Mutations in a nanobody designed against a Pseudomonadaceae PepSY domain-containing protein

The starting design is a 126-residue nanobody (VHH) with no reliable modelled position on its target, a PepSY domain-containing protein from Pseudomonadaceae. All structures and binding effects described here are computed, and none is measured.

Target sequence: MHKNPLMLAGMLLMSGTVFAADTPGADWITLEEAAAKARQAGYTQLHALEADDGKWQGEGLKADGRKYEFHIDPRSGTVIKDKLD

Starting nanobody: DVQLVESGGGLVQAGGSLRVSCAASGRTDSLQAMGWFRQAPGKEREFVAAIYLILEITYYADSVKGRFTISRDSAKNTVYLQMNSLKPEDTAVYYCAAIAPATGNFRGFIRNADYWGQGTQVTVSS

In silico complex, binder last:
């Protein structure tokens, strides 16, 4: 009987990067397109934009100077998460 | 083909700051990203920071977030790593690295950069 009570809190919920399966799919929008979508959505500086867990994941500043974490749908380019960090 | 030359390393007290530079020369028009790795004695080389040159997207290892800032000067094909609040565990040889051509995946930079500099020593004393 195995319990890992800390795995999700420590490894997956840190908004961290999962290294093993983080490659863009062939039908994904490109990194360039994802960056453009993020800037159009109001992120004035982009940090850590990468393929992660089936989506484009990034961090960025908005005009208020605060840092946000965001996800972008890999096919539509729609921002699907926008959370103050 | 592409040459990377680091400069700006040195000795600094804990809590201090240092800026290292990497100048790229040669066939630099195809470079997609540049960044920094470091290697302390007896340890594996580890990623520190990277920037996509055209997109200006930055990436940092967790151990340096909030303390280090990577930036570029497009007129000089140069990237900088501003290191603030330095700790003794930041002591290492800092290597500049570049990748070209890169297609949309920061993970490729971490695993297999195409070009490497010879390194510059940063030593942080207690």
């Amino acid at each position: 009987m195995h319990k890992n009570p800390l795995m999700l809190a420590g490894m997956l919920l840190m908004s961290g990067t999962v290294f093993a399966a983080d490659t863009p799919g062939a039908d994904w929008i490109t990194l360039e397109e994802a960056a453009a979508k993020a800037r159009q959505a109001g992120y004035t500086q982009l940090h850590a934009l990468e393929a992660d867990d089936g989506k484009w994941q990034g961090e960025g500043l908005k005009a208020d100077g605060r840092k946000y974490e965001f996800h972008i749908d890999p096919r539509s380019g729609t921002v699907i998460k926008d959370k103050l960090d | 083909d592409v040459q990377l030359v680091e400069s700006g390393g040195g000795l600094v007290q804990a809590g201090g700051s240092l800026r290292v530079s990497c100048a790229a020369s040669g066939r630099t028009d195809s470079l997609q990203a540049m960044g920094w790795f470091r290697q302390a004695p007896g340890k594996e080389r580890e990623f520190v920071a990277a920037i996509y040159l055209i997109l200006e997207i930055t990436y940092y290892a967790d151990s340096v977030k909030g303390r280090f800032t990577i930036s570029r000067d497009s007129a000089k094909n140069t990237v900088y790593l501003q290191m603030n609040s330095l700790k003794p565990e930041d002591t290492a040889v800092y290597y500049c690295a570049a990748i070209a051509p890169a297609t949309g995946n920061f993970r490729g930079f971490i695993r297999n950069a195409d070009y490497w500099g010879q390194g510059t020593q940063v030593t942080v004393s207690s």

Numbering runs sequentially along each chain and follows no antibody scheme. Mutations are always in the nanobody. Each variant is built on, and compared with, the working design, meaning the best one so far.

Looking at Leu55Val + Ile57Val + Arg107Lys, the predicted binding verdict is unfavorable. The variant trims two aliphatic side chains in CDR2 and exchanges one basic residue for another in CDR3. Neither it nor the starting design docks convincingly, so contacts cannot explain the difference.

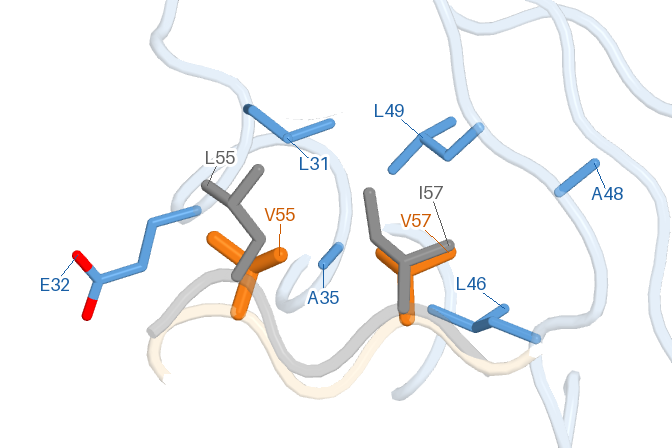
Ile57Val and Leu55Val near target Leu31, Glu32, Ala35 and Leu46, with the old nanobody laid onto the new pose, old side chains gray, new ones orange and target residues blue. Only one of the repeated predictions is pictured each time, with dashes for its possible hydrogen bonds; only those that persist from model to model count as bonds in the text.

Put simply, Ile57Val + Thr58Tyr + Gly104Asn is predicted to make the nanobody stick more tightly. A defined pose appears, with Val57 against target Leu46, His47 and Leu49, and CDR3 Asn104 against the helical target residue Leu31. Tyr58 lies on target Gln45 and His47 while its backbone hydrogen-bonds to the backbone of target Leu46 and Ala48. This suggests that CDR2 pairs with the edge of a target strand, with the aromatic ring covering the neighboring side chains. The three mutations share the credit and enter the working design.

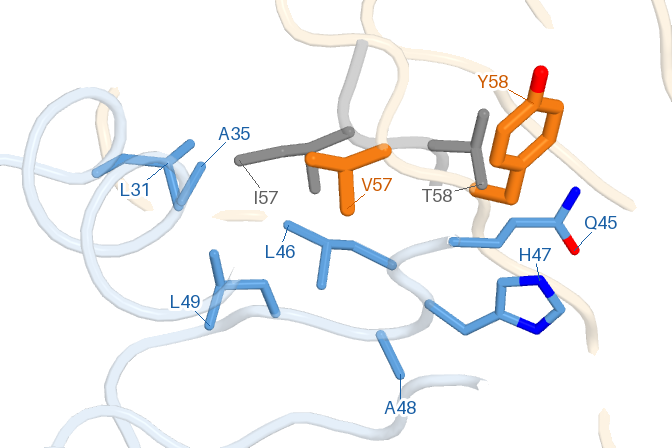
Ile57Val and Thr58Tyr beside target Gln45 to Leu49.

Where Tyr59Phe + Asn105Asp is made, predicted affinity drops sharply and the pose becomes uncertain. Tyr59 had rested on target Ala48 and Leu49 and hydrogen-bonded to the Leu49 backbone, while Asn105 had bonded to the backbone of target Asp22. Phenylalanine lacks the hydroxyl, and aspartate brings a negative charge toward an acidic residue; either could be costly.

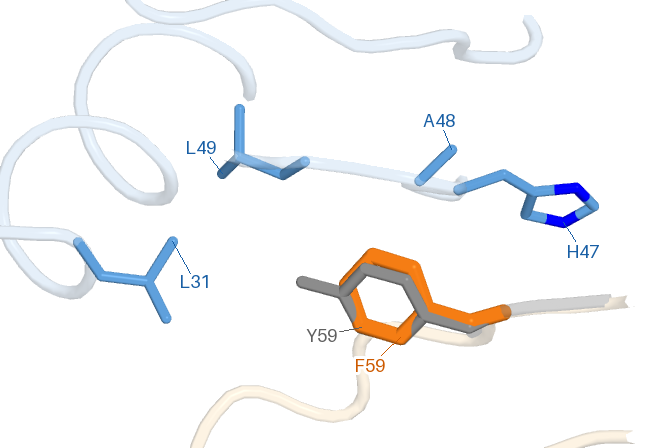
Tyr59Phe near target His47, Ala48 and Leu49, with the variant laid onto the earlier pose.

Glu56Gly + Tyr58Met + Asn105Tyr + Arg107Leu is a large predicted regression from the working design, with no dependable pose. Leucine cannot keep the salt bridge from Arg107 to target Asp22, and positions 58 and 105 lose side chains that touched the target. Glu56 had bonded to target Arg39 through its backbone, which glycine may make too flexible.

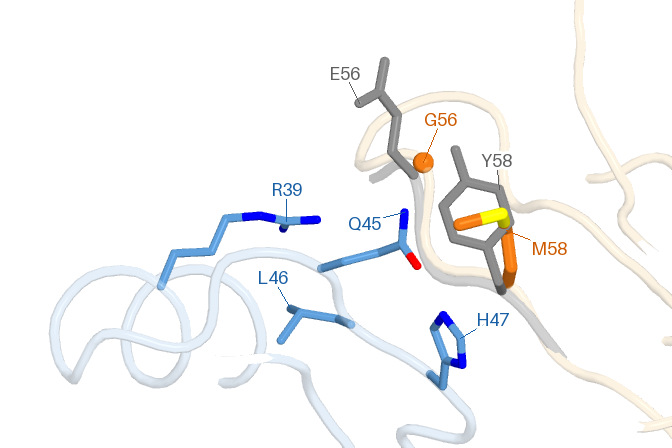
Tyr58Met and Glu56Gly near target Arg39, Gln45 and His47, with the variant laid onto the earlier pose.

For Tyr58Thr + Asn105Thr + Arg107Lys, the computed verdict is unfavorable, and the docking is again unresolved. Both CDR3 residues that contacted target Asp22 change, although position 107 stays positive. Threonine at 58 is probably too small to cover target Gln45 and His47 as the ring did.

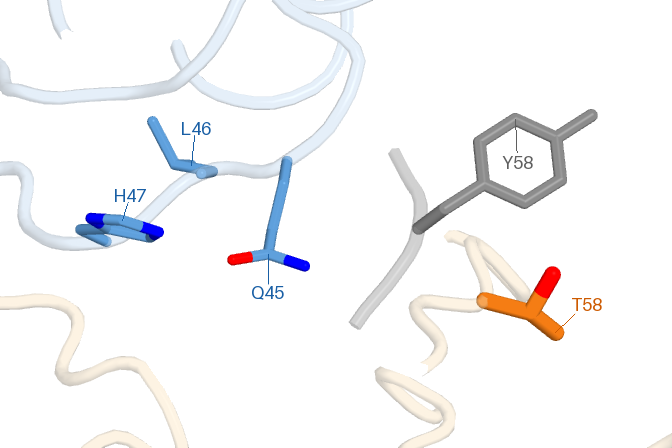
Tyr58Thr beside target Gln45, Leu46 and His47.

In short, Leu55Ile + Val57Leu + Tyr58Lys is expected to make the nanobody stick much less tightly. No clear pose remains. Leu55 had lain against target Leu31 and Glu32, and the other two residues along the target strand. Valine and tyrosine favor an extended backbone more than leucine and lysine do, so the strand pairing may suffer.

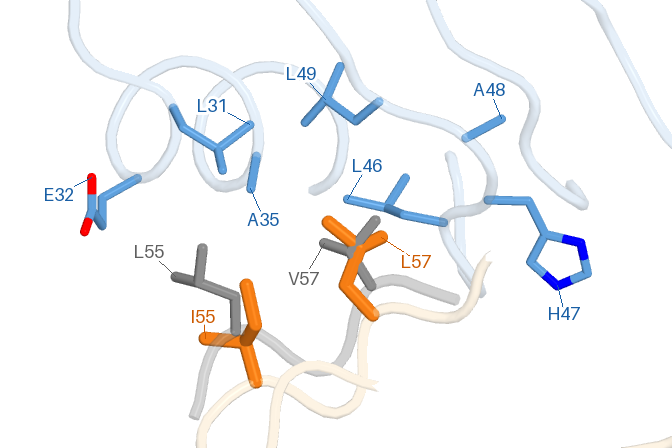
Val57Leu and Leu55Ile near target Leu31, Glu32 and Leu46 to Leu49, with the variant laid onto the earlier pose.

With Leu55Ile + Pro101Arg + Asn105Thr, modelled affinity climbs. The pose shifts, and Ile55 keeps the contacts of leucine, including a backbone hydrogen bond to target Arg39, while also reaching Ala35 on the target helix. Thr105 trades the bond to target Asp22 for packing on Pro24, which plausibly suits its methyl group, and Asn104 gains a hydrogen bond to the target Leu31 backbone. Position 101 has no lasting contact before or after. All three are carried forward; Ile55 and Thr105 each appeared in a losing variant, so neither is harmful in every setting.

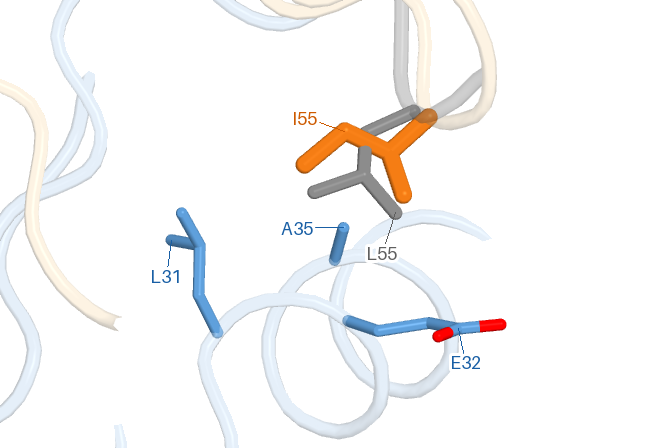
Leu55Ile against target Leu31, Glu32 and Ala35, with the old nanobody laid onto the new pose.

Tyr52Ile + Ile54Arg is a predicted improvement on the working design. Ile54 had no persistent contact, whereas Arg54 lies against target Glu32 and forms a salt bridge with it. Ile52 only grazes target Leu31, on which tyrosine had packed. The new charge pair is the likelier source of the gain, though it is not tested alone. Both mutations are kept.

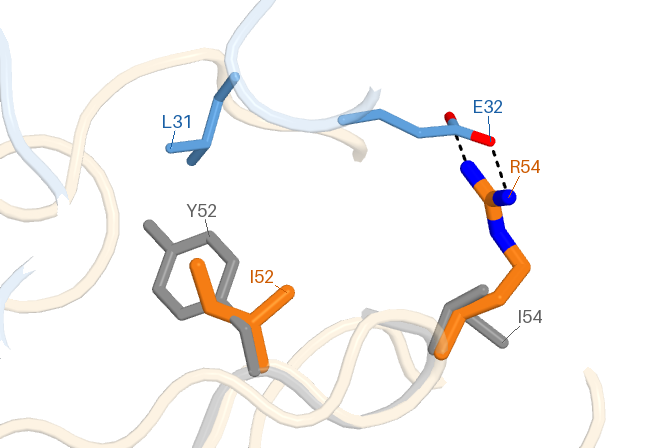
Tyr52Ile and Ile54Arg beside target Leu31 and Glu32.

Looking at Arg54Tyr + Ile55Asp + Asn104Leu, the predicted verdict is strongly unfavorable, and the nanobody no longer settles in one place. The variant removes the positive partner of target Glu32 and puts a carboxylate where isoleucine packed on that same helix. Leucine also lacks the amide with which Asn104 probably bonded to the target Leu31 backbone.

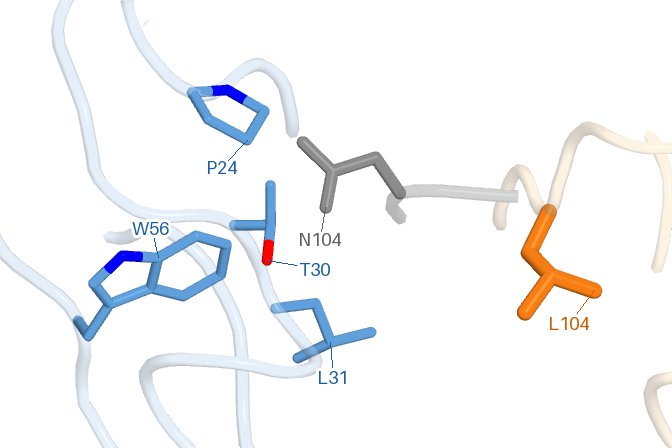
Asn104Leu near target Pro24, Thr30, Leu31 and Trp56, with the variant laid onto the earlier pose.

Put simply, Ile52Tyr + Ile55Val + Tyr58Thr + Arg107Gln should, by the prediction, make the nanobody stick far less tightly. Tyr52 regains packing on target Leu31, but the shorter Val55 loses it. Thr58 retains the backbone pairing and adds a bond to the target Leu46 backbone, yet no longer covers Gln45 and His47. Gln107 gives up the salt bridge to target Asp22 and merely brushes Glu50. Backbone pairing appears unable to make up for these side-chain losses.

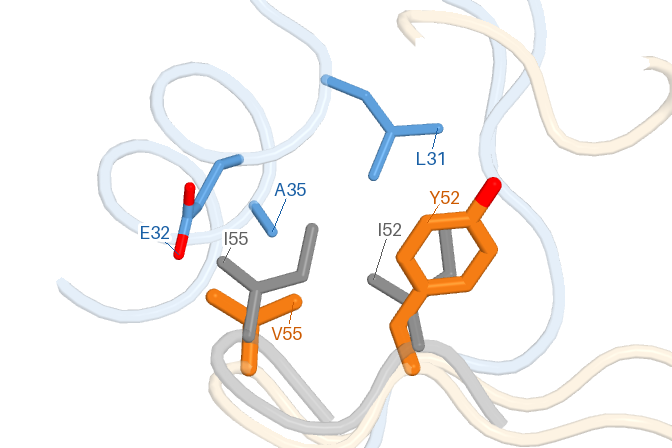
Ile55Val and Ile52Tyr near target Leu31, Glu32 and Ala35, with the old nanobody laid onto the new pose.

Where Tyr58Thr + Arg107Phe + Arg111Lys is made, computed affinity falls steeply. Thr58 keeps only the backbone pairing, Phe107 exchanges the salt bridge for packing on target Ala21, and position 111 stays off the interface. The pose moves, bringing nanobody Phe106 onto target Phe19, while Glu56, Asn104 and Thr105 lose their holds on target Arg39, Leu31 and Pro24. The new hydrophobic contacts seem a poor trade.

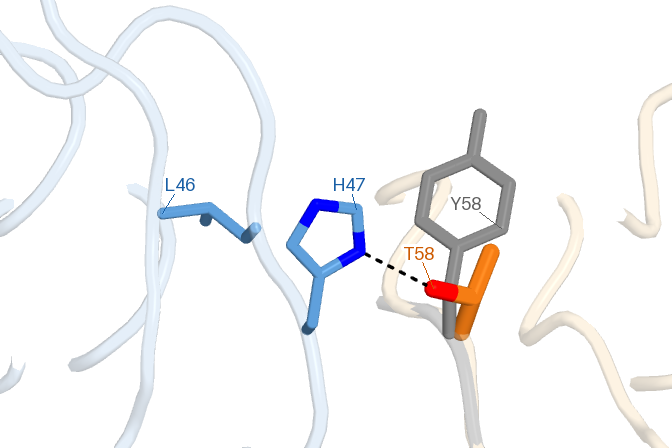
Tyr58Thr beside target Leu46 and His47, with the old nanobody laid onto the new pose.

Ile52Val + Tyr58Thr + Arg107Tyr is a large predicted step back, leaving no trustworthy pose. Ile52 hardly touched target Leu31, so the likelier causes are again the missing ring at 58 and the missing charge opposite target Asp22.

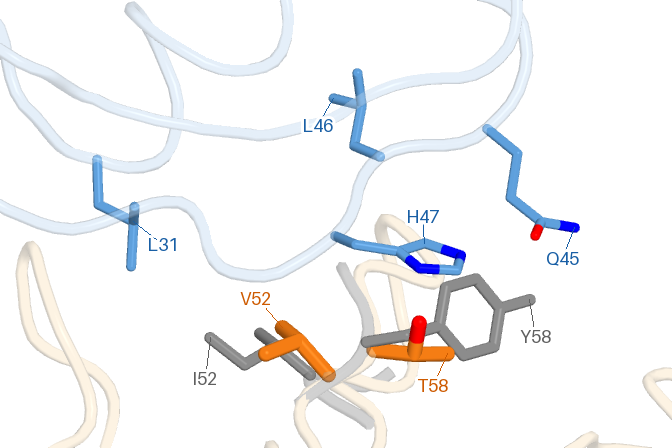
Tyr58Thr and Ile52Val near target Leu31, Gln45 and His47, with the variant laid onto the earlier pose.

For Tyr58Leu + Tyr59Arg, the modelled verdict is strongly unfavorable, and the placement is lost. Together the tyrosines had covered target Gln45, His47, Ala48 and Leu49. With position 107 untouched, this variant suggests that the tyrosine pair matters in its own right.

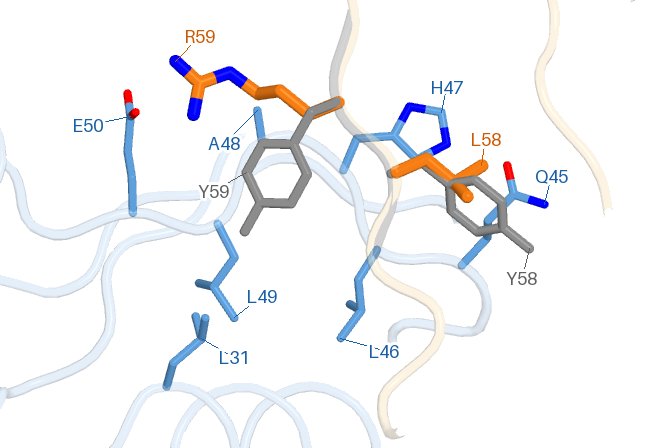
Tyr59Arg and Tyr58Leu along target Gln45 to Glu50, with the variant laid onto the earlier pose.

In short, Arg54Lys + Tyr58His + Tyr59Phe + Asn104Asp is predicted to loosen binding greatly. Each mutation is conservative, yet no firm pose survives. Position 54 stays positive for target Glu32 and both rings stay aromatic, so finer features may count, such as ring size, the Tyr59 hydroxyl, or an amide at 104 able to donate a hydrogen bond to target Leu31.

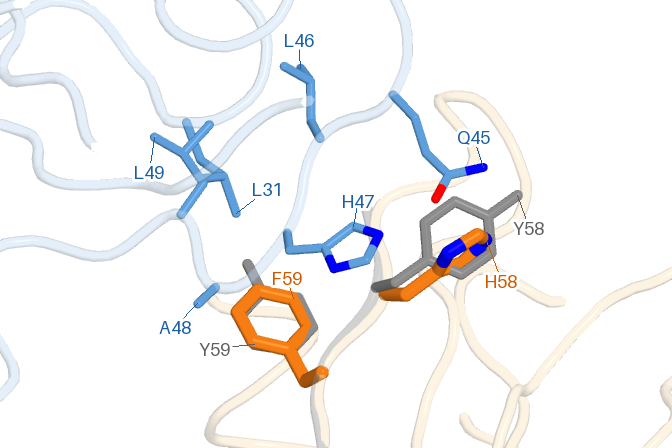
Tyr59Phe and Tyr58His near target His47, Ala48 and Leu49, with the variant laid onto the earlier pose.

With Val57Thr + Tyr58Lys, expected affinity declines heavily and the docking is indeterminate. Threonine resembles valine in shape but would bring a hydroxyl against target Leu46 and Leu49, where a nonpolar group probably fits better. Lysine also removes the flat surface that lay on target His47.

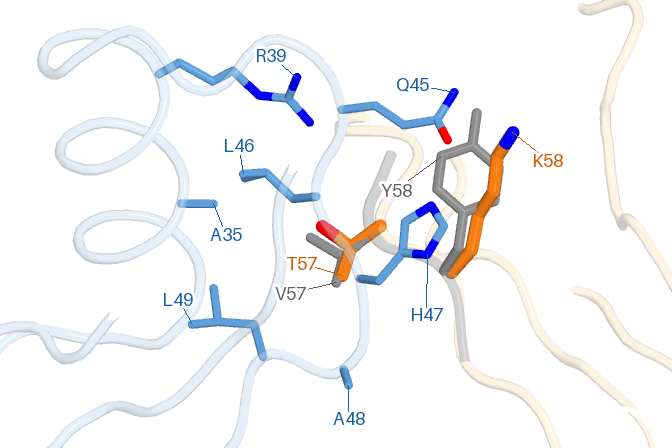
Val57Thr and Tyr58Lys along target Gln45 to Leu49, with the variant laid onto the earlier pose.

Arg54Ser + Ile55Pro + Asn104Thr + Ala113Ile is a major predicted regression, without a credible pose. Ala113 had no regular contact, but the other three residues all engaged the target helix. Serine cannot form the salt bridge with target Glu32, and proline may distort the backbone that bonded to target Arg39.

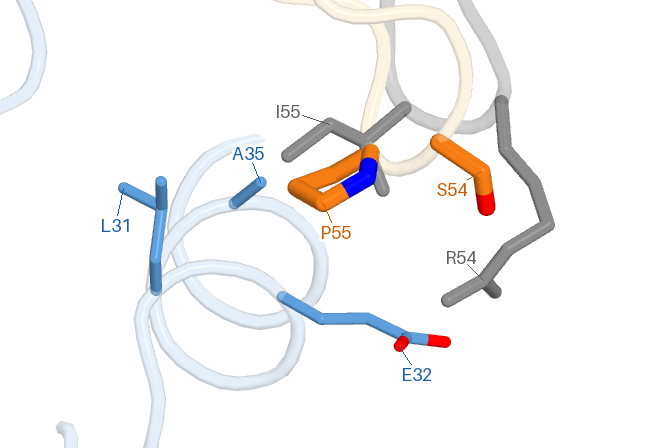
Ile55Pro and Arg54Ser near target Leu31, Glu32 and Ala35, with the variant laid onto the earlier pose.

Looking at Tyr58Gln + Thr103Val + Arg107Asn + Arg111Asn, the predicted verdict is unfavorable. Gln58 keeps the backbone pairing and both packs on and hydrogen-bonds to target His47, perhaps replacing part of the ring's role, but it misses Gln45. Asn107 leaves target Asp22 for Phe19, and in the shifted pose Glu56 loses its bond to target Arg39. Position 103 still only skims target Leu31, and 111 remains out of contact.

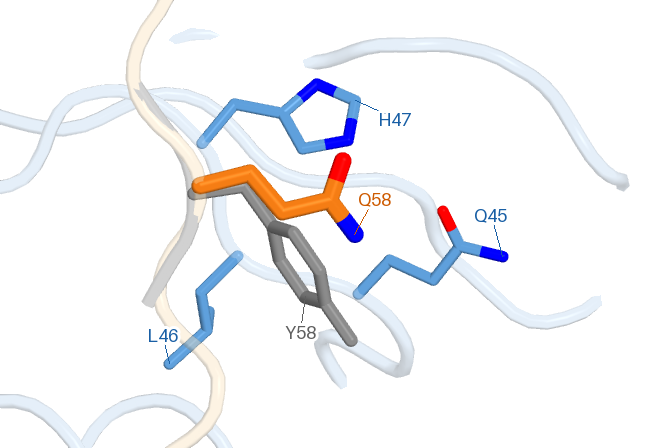
Tyr58Gln beside target Gln45, Leu46 and His47, with the old nanobody laid onto the new pose.

Put simply, Gln32Tyr + Ala102Gln + Thr103Ile + Arg107Lys is predicted to make the nanobody stick more tightly. In CDR1, Tyr32 packs on and hydrogen-bonds to target Glu32, where glutamine had no stable contact. Lys107 still touches target Asp22, but its salt bridge is now with target Glu50, to which its backbone also bonds. Gln102 and Ile103 only brush target Glu32 and Leu31. The gain plausibly comes from Tyr32 and Lys107, although neither is isolated, and all four mutations are kept.

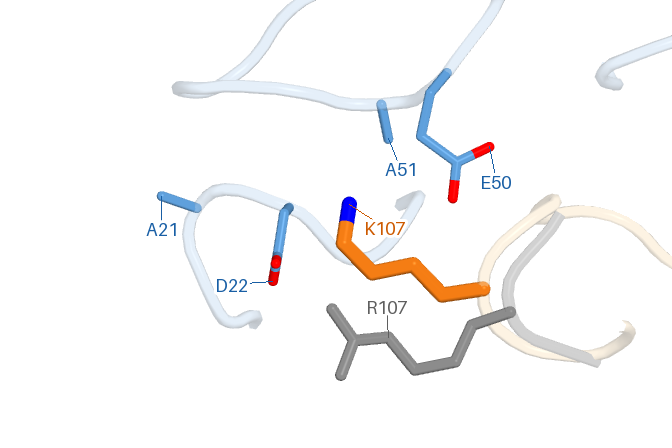
Arg107Lys among target Ala21, Asp22, Glu50 and Ala51.

This design is the best overall, with a confidently modelled interface and far better predicted binding than the start.

Final nanobody: DVQLVESGGGLVQAGGSLRVSCAASGRTDSLYAMGWFRQAPGKEREFVAAIILRIEVYYYADSVKGRFTISRDSAKNTVYLQMNSLKPEDTAVYYCAAIARQINTFKGFIRNADYWGQGTQVTVSS

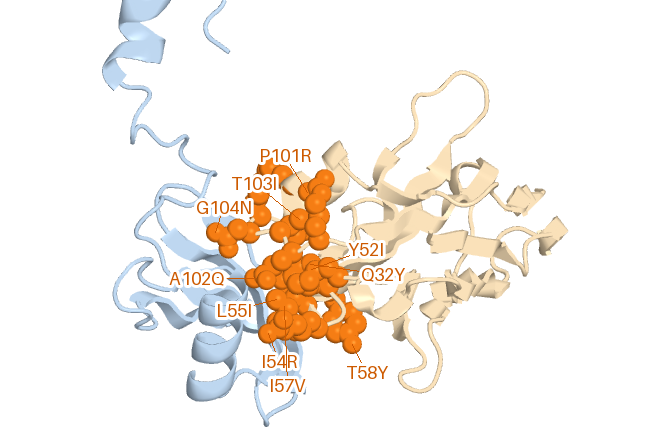
The final complex, with the target pale blue, the nanobody pale orange and side chains that differ from the start as orange spheres.

The predictions favor a binder that pairs its backbone with target Leu46 and Ala48 and covers the surrounding side chains, using a small nonpolar Val57 followed by Tyr58 and Tyr59. On the target helix, they favor Arg54 and Tyr32 as partners for Glu32, aliphatic Ile55 against Ala35, backbone bonds from positions 55 and 56 to Arg39, and a neutral amide at 104 by the Leu31 backbone. In the target's acidic region around Asp22 and Glu50, they favor a positive residue at 107 and a small polar Thr105, which finally packs on target Pro24 and bonds to Glu50. They disfavor replacing Tyr58 or Tyr59, removing the charge at 54 or 107, and introducing aspartate at 55, 104 or 105. Every such variant fares worse in the models, but each carries several mutations, so the individual preferences remain inferences.